# Antibody mutations against an HTH-like domain-containing protein

The target is an HTH-like domain-containing protein from Paenibacillaceae.

Target sequence: MCSIFKVSRSGYYNWRNSTASPQSVRKALLLQRITYHFNDNQGRIGSPTVTILLRQEGHKGSERTVGKYMRELGLRYGRG

Starting antibody Fv, with heavy (HC) and light (LC) chains each numbered sequentially: VH: QVQLLESGGKLVKPGGSLRLSCAASGFTFSDNDMIWIRQAPGKGLEWISYINDDGSTIIYADSLMGRFTISRDNAKNSLYLQMNSLRTEDTAVYYCARANRYRYSSSGYVYIVDHWGQGTLVTVSS VL: DIVMTQSPLSLPVTPGEPASISCRSSQSMVHSGGFYNLEWYLQKPGQSPQLLIYLVKFRASGVPDRFSGSGSGTDFTLKISRVEAEDAGVYYCMQELKGRWTFGGGTKVEIK

The predicted pose of the binder on its target:
Amino acid sequence: MCSIFKVSRSGYYNWRNSTASPQSVRKALLLQRITYHFNDNQGRIGSPTVTILLRQEGHKGSERTVGKYMRELGLRYGRG
Amino acid sequence: QVQLLESGGKLVKPGGSLRLSCAASGFTFSDNDMIWIRQAPGKGLEWISYINDDGSTIIYADSLMGRFTISRDNAKNSLYLQMNSLRTEDTAVYYCARANRYRYSSSGYVYIVDHWGQGTLVTVSS
Amino acid sequence: DIVMTQSPLSLPVTPGEPASISCRSSQSMVHSGGFYNLEWYLQKPGQSPQLLIYLVKFRASGVPDRFSGSGSGTDFTLKISRVEAEDAGVYYCMQELKGRWTFGGGTKVEIK
Repeated sequence: MCSIFKVSRSGYYNWRNSTASPQSVRKALLLQRITYHFNDNQGRIGSPTVTILLRQEGHKGSERTVGKYMRELGLRYGRG
Repeated sequence: QVQLLESGGKLVKPGGSLRLSCAASGFTFSDNDMIWIRQAPGKGLEWISYINDDGSTIIYADSLMGRFTISRDNAKNSLYLQMNSLRTEDTAVYYCARANRYRYSSSGYVYIVDHWGQGTLVTVSS
Repeated sequence: DIVMTQSPLSLPVTPGEPASISCRSSQSMVHSGGFYNLEWYLQKPGQSPQLLIYLVKFRASGVPDRFSGSGSGTDFTLKISRVEAEDAGVYYCMQELKGRWTFGGGTKVEIK
């Protein structure tokens, strides 16, 4: 949460200490896999099916979390 | 705070040898994979080699032709690059970098290179 | 072997204006997990490279939100919504596949 609100950390000093946290990397990986499965299924699957596909790949995540991420990505079942 | 500090860069004649060191602090060095990258003056970045956390896996860029050896000493939090048969085209700033390994599945990893050292200049000239 | 091609090579920008940098791979760089491991770095004059973006579009901690990344397949883009003087430097993309790394040739961003 603190890294999201780093309004005074832009510029010279903050750039030298840039890192990728484990939590951020895990979310980034999930977002990429959600997008892949949604598009691989022509946008015709919702969060329950995407969750099953992710679990088959060994990813952990609740259907609620997957649904949240699909909304963040603008991926909506039945839009095309 | 993560710190990587390269040393050992200097002027050497062609055909010579040189060993670079990279001292790590601010993280658990023995849990982290490492890479070497170089940058010739006024040129872009070129990956040289990779070593995993316990040193059991090592990969070199094909362009090195067996002239360089990467190693690590986890007890000393140190990464090394032994460079032999040096050529003028090896003139570069040499960086070590941390390649954070993240498991994304039961069998898959991804590497995020998130911190670089300050670099050490190697000049190969007659 | 994968070749990463950046364009433009040089990008003069007026402060406050947007900037866009392209990175294209010579072949698919899809990871075995079905994702693209593409990073963006900034190298300011006299400094080592610093991570800006990882996994195509995720900002590293401390990187301002005026930086954004996008792309898929072989085509990737870094955008700066409003360039500031501190953004001057050389931008590099980097891909990783199977423990091998390849950098783009760099894009020099100059503040006019």

All structures and binding changes here are computed predictions, not measurements.

## HC Asp114Val, LC Tyr54Asn and LC Leu55His

HC Asp114 touches target Thr19, LC Tyr54 meets target Ala20 and Val25, and LC Leu55 covers target Ala28 and Leu29. Does this candidate bind better or worse than the start?

Result: Far worse, the prediction says, with no reliable pose. Polar replacements may suit this nonpolar patch poorly, though no mutation is tested alone.

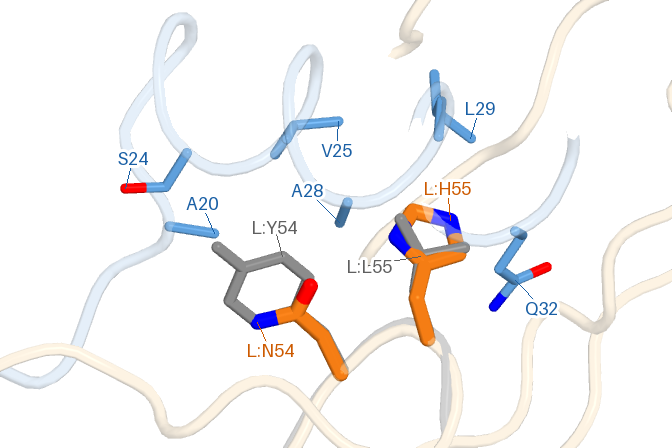
LC Tyr54Asn and Leu55His overlaid on the earlier pose near target Val25 and Leu29, with old side chains gray, new ones orange and target residues blue. The close-ups each come from a single predicted structure, whose polar contacts are dashed; only those that persist from model to model count as bonds in the text.

## LC Phe58Arg

LC Phe58, in CDR-L2, rests against target Ala28 and Leu31. Does arginine make the association less stable?

Result: Yes, predicted stability falls sharply. No dependable pose emerges, but a charge is plausibly unwelcome on this hydrophobic helix surface.

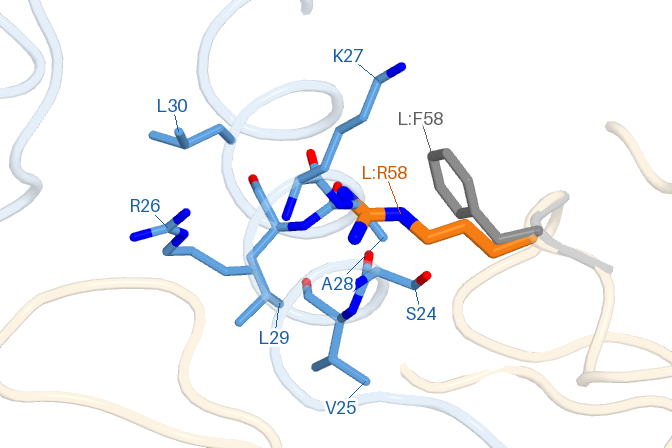
LC Phe58Arg overlaid on the earlier pose near target Lys27 and Ala28.

## HC Tyr102His, LC Leu55Phe and LC Val56Tyr

HC Tyr102 hydrogen-bonds to target Ala20's backbone and touches Pro22 and Val25. LC Leu55 bonds through its backbone to target Gln32, which LC Val56 grazes. Which way does affinity shift?

Result: Neither way; predicted affinity is about unchanged, and the start is retained. Both bonds go, but HC His102 and LC Phe55 each contact target Val25 and Leu29, perhaps compensating.

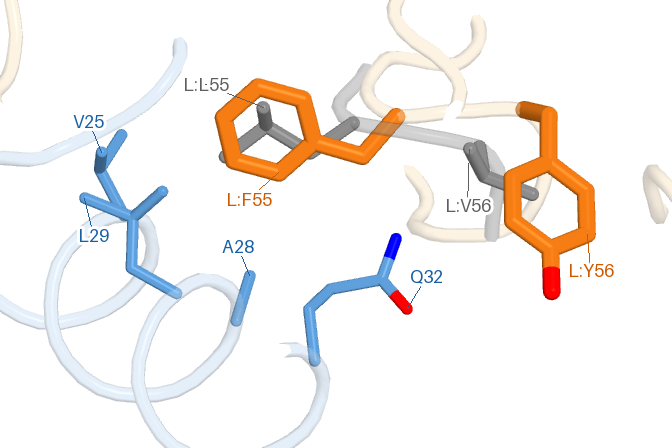
LC Leu55Phe and Val56Tyr beside target Val25, Leu29 and Gln32.

## HC Ser105Arg and LC Arg100Ile

HC Ser105, in CDR-H3, brushes target Glu57, while LC Arg100, in CDR-L3, has no lasting target contact. Is binding better or worse?

Result: Predicted binding is far worse. Arginine might seem suited to the nearby glutamate, but there is no trustworthy pose to show a salt bridge or explain the loss.

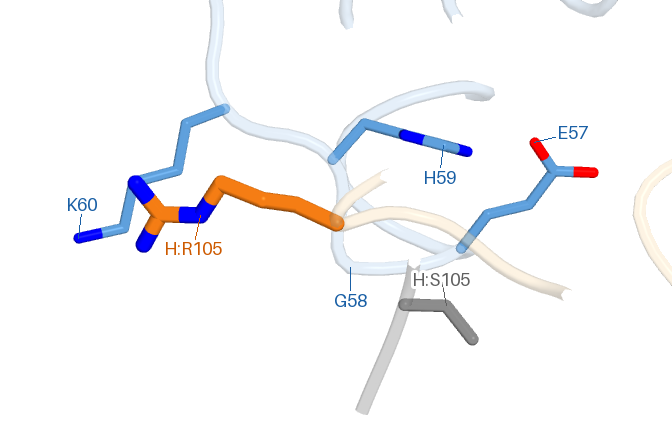
HC Ser105Arg overlaid on the earlier pose near target Glu57 and His59.

## LC Val56Leu

LC Val56 only skims target Gln32. Does leucine destabilize the association?

Result: No, modelled stability is about the same, and the start remains the best design so far. Leucine also just skims that residue, suggesting that extra bulk adds little here.

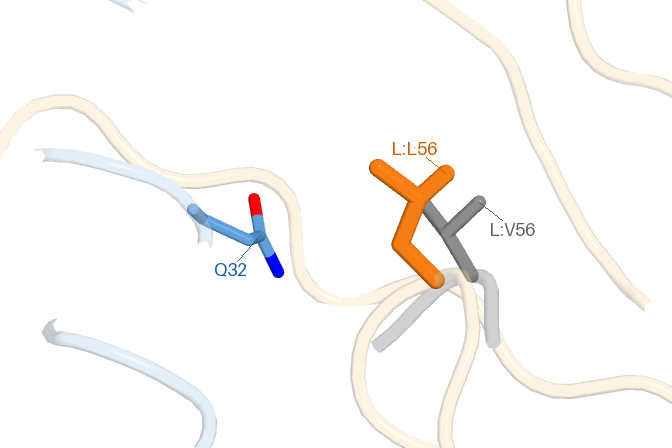
LC Val56Leu beside target Gln32.

## HC Tyr102Gly and HC Asp114Trp

In CDR-H3, HC Tyr102 contacts target Ala20, Pro22 and Val25, and HC Asp114 meets target Thr19. Which way does affinity move?

Result: Downward, by prediction. The pose is uncertain, but glycine removes a packing ring, and tryptophan may crowd the target loop.

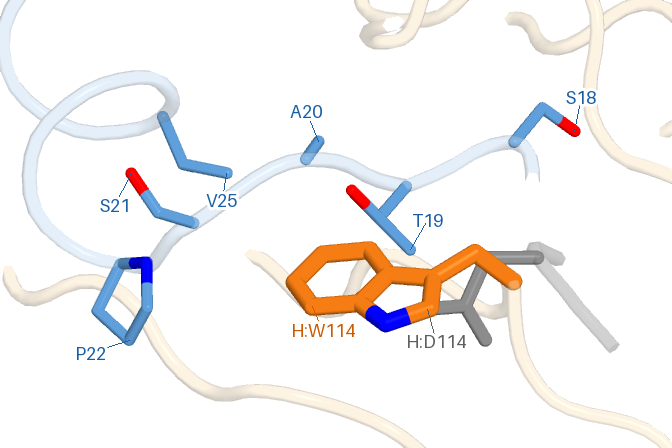
HC Asp114Trp near target Ser18, Thr19 and Ala20.

## HC Asp114Thr

HC Asp114 lies against target Thr19. Does threonine leave binding better or worse?

Result: Predicted binding is better, making this the best design so far. Threonine lightly touches target Ser18 through Ala20, and HC His115 gains a hydrogen bond to target Thr19. HC Tyr102 trades its bond to target Ala20 for packing against target Arg26 and Leu29. A small, neutral, polar residue may sit more comfortably beside this loop.

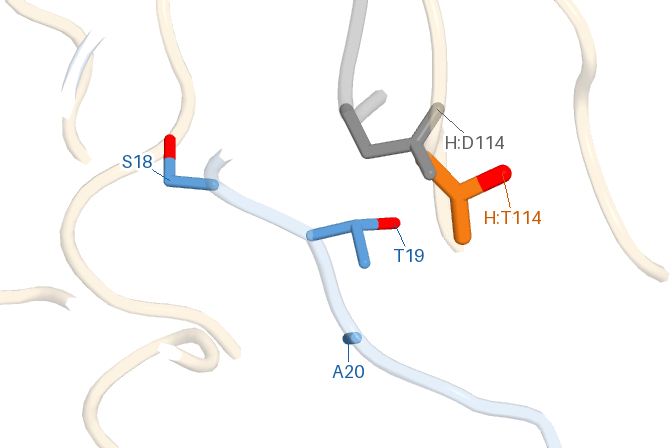
HC Asp114Thr beside target Ser18, Thr19 and Ala20.

## HC Arg101Asp and LC Ser61Ala

HC Arg101 makes no persistent target contact. LC Ser61 touches target Thr19 and shares a backbone hydrogen bond with it. Do these mutations make the association less stable?

Result: Yes, computed stability falls. LC Ala61 keeps the bond but loses the packing, and HC His115 loses its bond to target Thr19. A looser hold there, or the charge reversal, could be responsible.

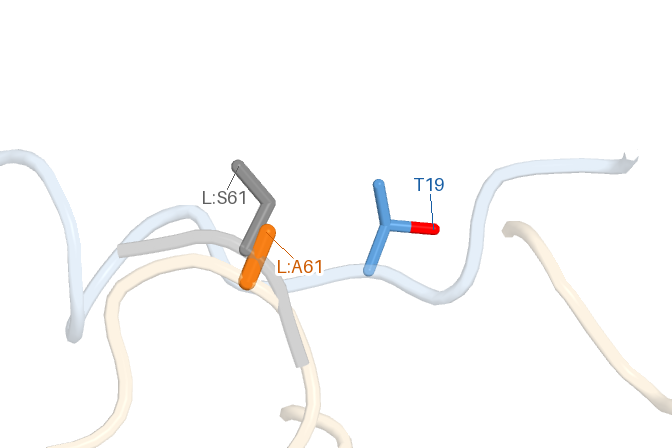
LC Ser61Ala beside target Thr19.

## HC Ser105Arg and LC Leu55Val

HC Ser105 grazes target Glu57 and His59, while LC Leu55 contacts target Leu29 and Gln32. Where does affinity go?

Result: It is expected to drop. Without a credible pose, the cause is open: arginine may not fit, or valine may be too short.

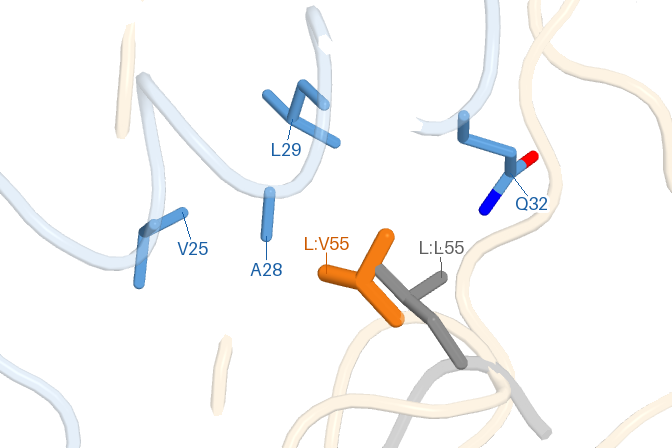
LC Leu55Val near target Ala28, Leu29 and Gln32.

## HC Asn100Arg, HC Thr114Asp and LC Phe58Ala

HC Asn100 brushes target Pro22, HC Thr114 skims target Ser18 through Ala20, and LC Phe58 leans on target Ala28 and Gln32. Does this candidate bind better or worse?

Result: Better, by prediction, and all three mutations carry forward. HC Arg100 grazes target Thr19, Ala20 and Pro22, HC Asp114 hydrogen-bonds to target Thr19, and LC Ala58 scarcely reaches target Ala28. Hydrogen bonds to target Ala20, Gln32 and Arg33 return elsewhere, suggesting better seating, though no single mutation can be credited.

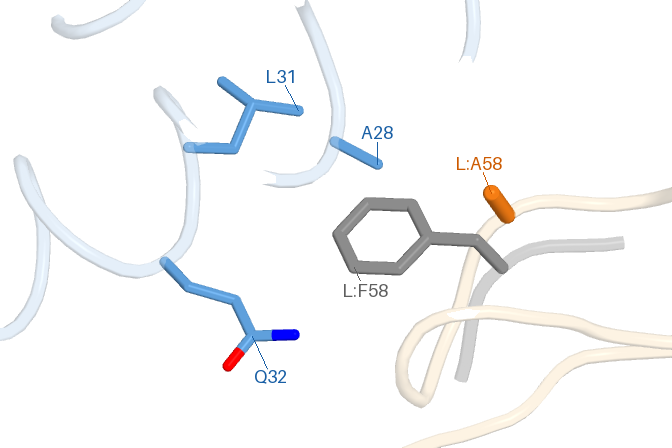
LC Phe58Ala beside target Ala28, Leu31 and Gln32.

## HC Asp114Thr and LC Tyr36Phe

HC Asp114 hydrogen-bonds to target Thr19, and LC Tyr36, in CDR-L1, bonds through its backbone to target Gln32. Do these mutations weaken the association?

Result: No, it is predicted to strengthen, giving a new best design so far. LC Phe36 keeps the backbone bond, which needs no hydroxyl, while HC Thr114 has no lasting target contact. The contacts do not explain the gain, although threonine also helps alone in an earlier candidate.

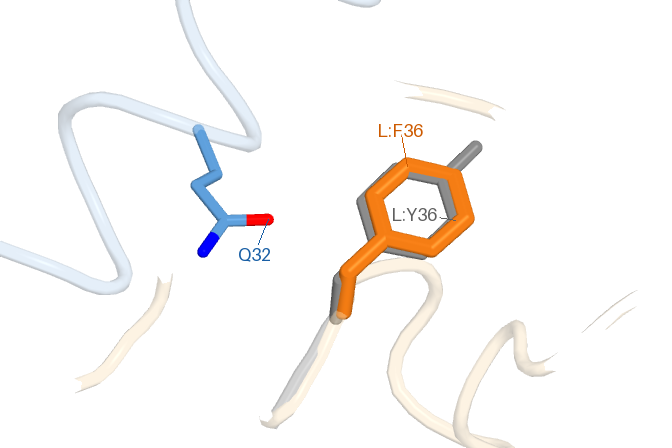
LC Tyr36Phe beside target Gln32.

## LC Lys57Phe

LC Lys57, in CDR-L2, just reaches target Leu73. Which way does phenylalanine shift affinity?

Result: Downward, in the prediction. The ring nestles against target Leu31, Gln32 and Leu73, but HC Tyr104 loses its packing with target His59, as does LC Phe35 with target Gln32. The local gain may cost a better fit elsewhere.

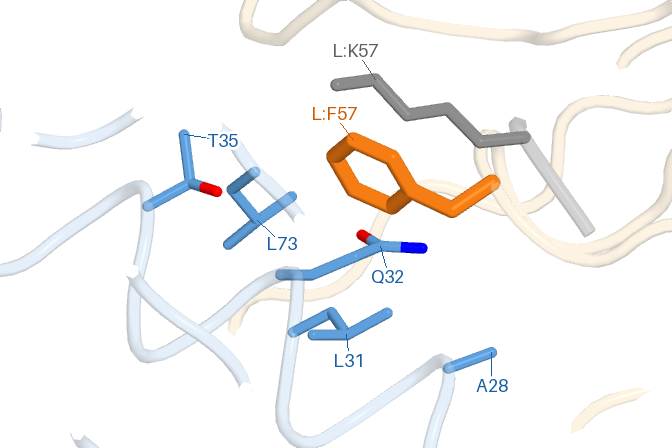
LC Lys57Phe beside target Leu31, Gln32 and Leu73.

## HC Arg101Asp and LC Lys57Phe

HC Arg101 has no regular target partner, and LC Lys57 grazes target Leu73. Does mutating both leave binding better or worse?

Result: Modelled binding is worse. The ring makes the same contacts, but the pose shifts, and framework residues LC Leu42 and LC Leu52 lose target Trp15, plausibly a costly exchange.

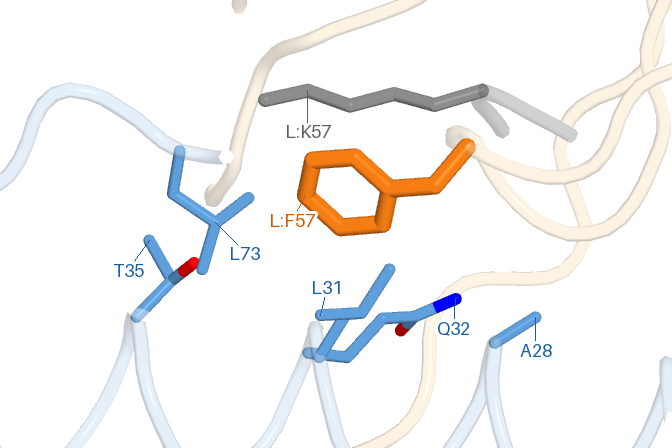
LC Lys57Phe near target Leu31, Thr35 and Leu73.

## HC Arg100Val, HC Arg101Asp and LC Lys57Phe

HC Arg100 now rests on target Pro22, HC Arg101 lacks a firm contact, and LC Lys57 brushes target Leu73. Is this candidate's complex less stable?

Result: Yes, predicted stability declines. HC Val100 loses target Pro22, the pose moves, and LC Tyr54 leaves target Val25. The new ring's packing again seems insufficient to offset the losses.

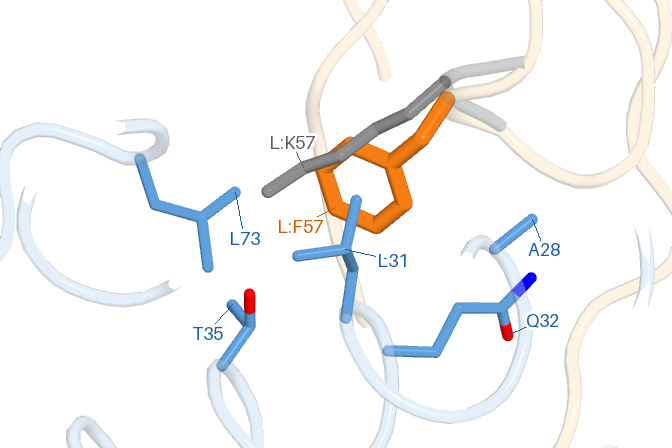
LC Lys57Phe near target Leu31 and Leu73, with the old binder overlaid on the new pose.

## HC Arg103Tyr, LC Tyr54Leu and LC Lys57Ser

HC Arg103 skims target Arg26, LC Tyr54 covers target Ala20 and Val25, and LC Lys57 grazes target Leu73. Where does affinity go?

Result: Predicted affinity drops steeply. HC Tyr103 brushes target Leu29 and His59, LC Leu54 keeps only target Val25, and LC Ser57 loses contact. HC Tyr102 also releases target Ala20 and Pro22, so a poorer grip there may be the cause.

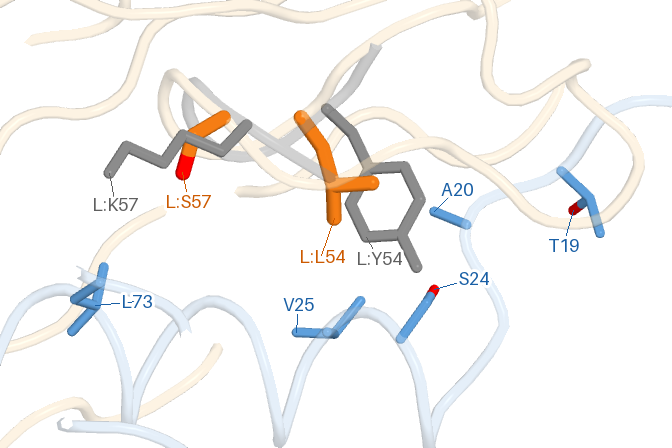
LC Tyr54Leu and Lys57Ser with target Ala20, Val25 and Leu73.

## HC Arg101Asp and LC Val30Leu

Neither HC Arg101 nor LC Val30, in CDR-L1, consistently touches the target. Do these mutations leave binding better or worse?

Result: Far worse, by prediction. Neither replacement engages the target, and LC Tyr54 even gains target Ser24, so contacts do not explain it. Altered charge or loop shape might.

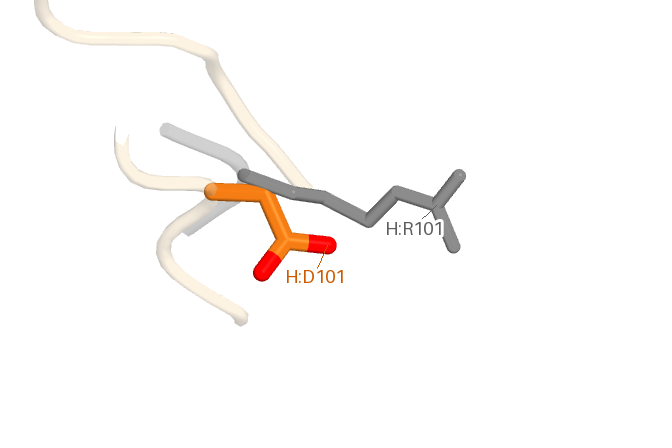
HC Arg101Asp, with no target residue close enough to draw.

## LC Phe35Leu, LC Phe36Met and LC Leu55Met

LC Phe35 lies on target Leu29 and Gln32, LC Phe36 bonds to target Gln32, and LC Leu55 spans target Val25, Ala28 and Leu29. Which way does affinity move?

Result: It is expected to fall. Most local contacts survive, but LC Met55 shifts its packing from target Val25 to Gln32, and HC Tyr102 loses target Ala20. More flexible side chains may seat the helix less precisely.

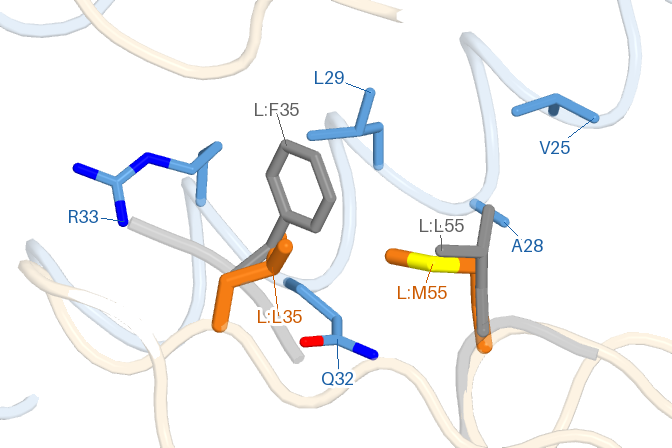
LC Leu55Met and Phe35Leu beside target Val25, Leu29 and Gln32.

## The final design and what the predictions favor

The overall best carries HC Asn100Arg, HC Asp114Thr, LC Tyr36Phe and LC Phe58Ala. It is predicted to bind far better than the start, with moderate confidence in its interface.

Final sequence: VH: QVQLLESGGKLVKPGGSLRLSCAASGFTFSDNDMIWIRQAPGKGLEWISYINDDGSTIIYADSLMGRFTISRDNAKNSLYLQMNSLRTEDTAVYYCARARRYRYSSSGYVYIVTHWGQGTLVTVSS VL: DIVMTQSPLSLPVTPGEPASISCRSSQSMVHSGGFFNLEWYLQKPGQSPQLLIYLVKARASGVPDRFSGSGSGTDFTLKISRVEAEDAGVYYCMQELKGRWTFGGGTKVEIK

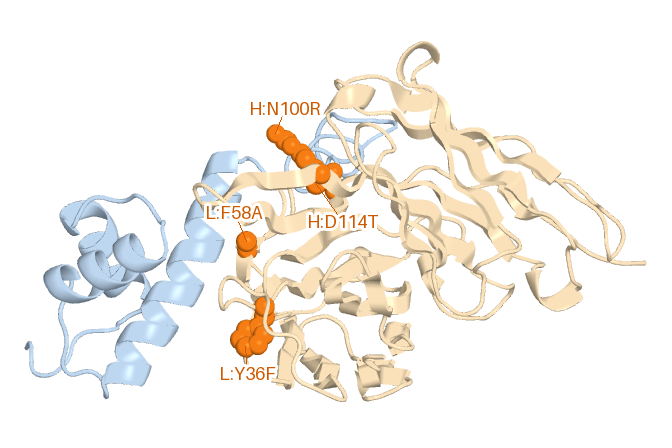
The final complex, with the target pale blue, the binder pale orange and side chains that differ from the start as orange spheres.

The predictions favor aromatic and hydrophobic cover for target Ala20, Pro22, Val25, Ala28 and Leu29, supplied by HC Tyr102, HC Tyr104, LC Phe35, LC Tyr54 and LC Leu55. The LC framework holds target Trp15, while LC backbone atoms hydrogen-bond to target Thr19, Gln32 and Arg33.

Small, neutral threonine is favored at HC 114, the only improvement isolated. Arginine at HC 100, phenylalanine at LC 36 and alanine at LC 58 have support only in combinations.

The predictions disfavor arginine at LC 58 and phenylalanine at LC 57, despite the latter's added contacts. Candidates that replace LC Tyr54, or carry HC Arg101Asp or HC Ser105Arg, also consistently fare worse, though always alongside other mutations.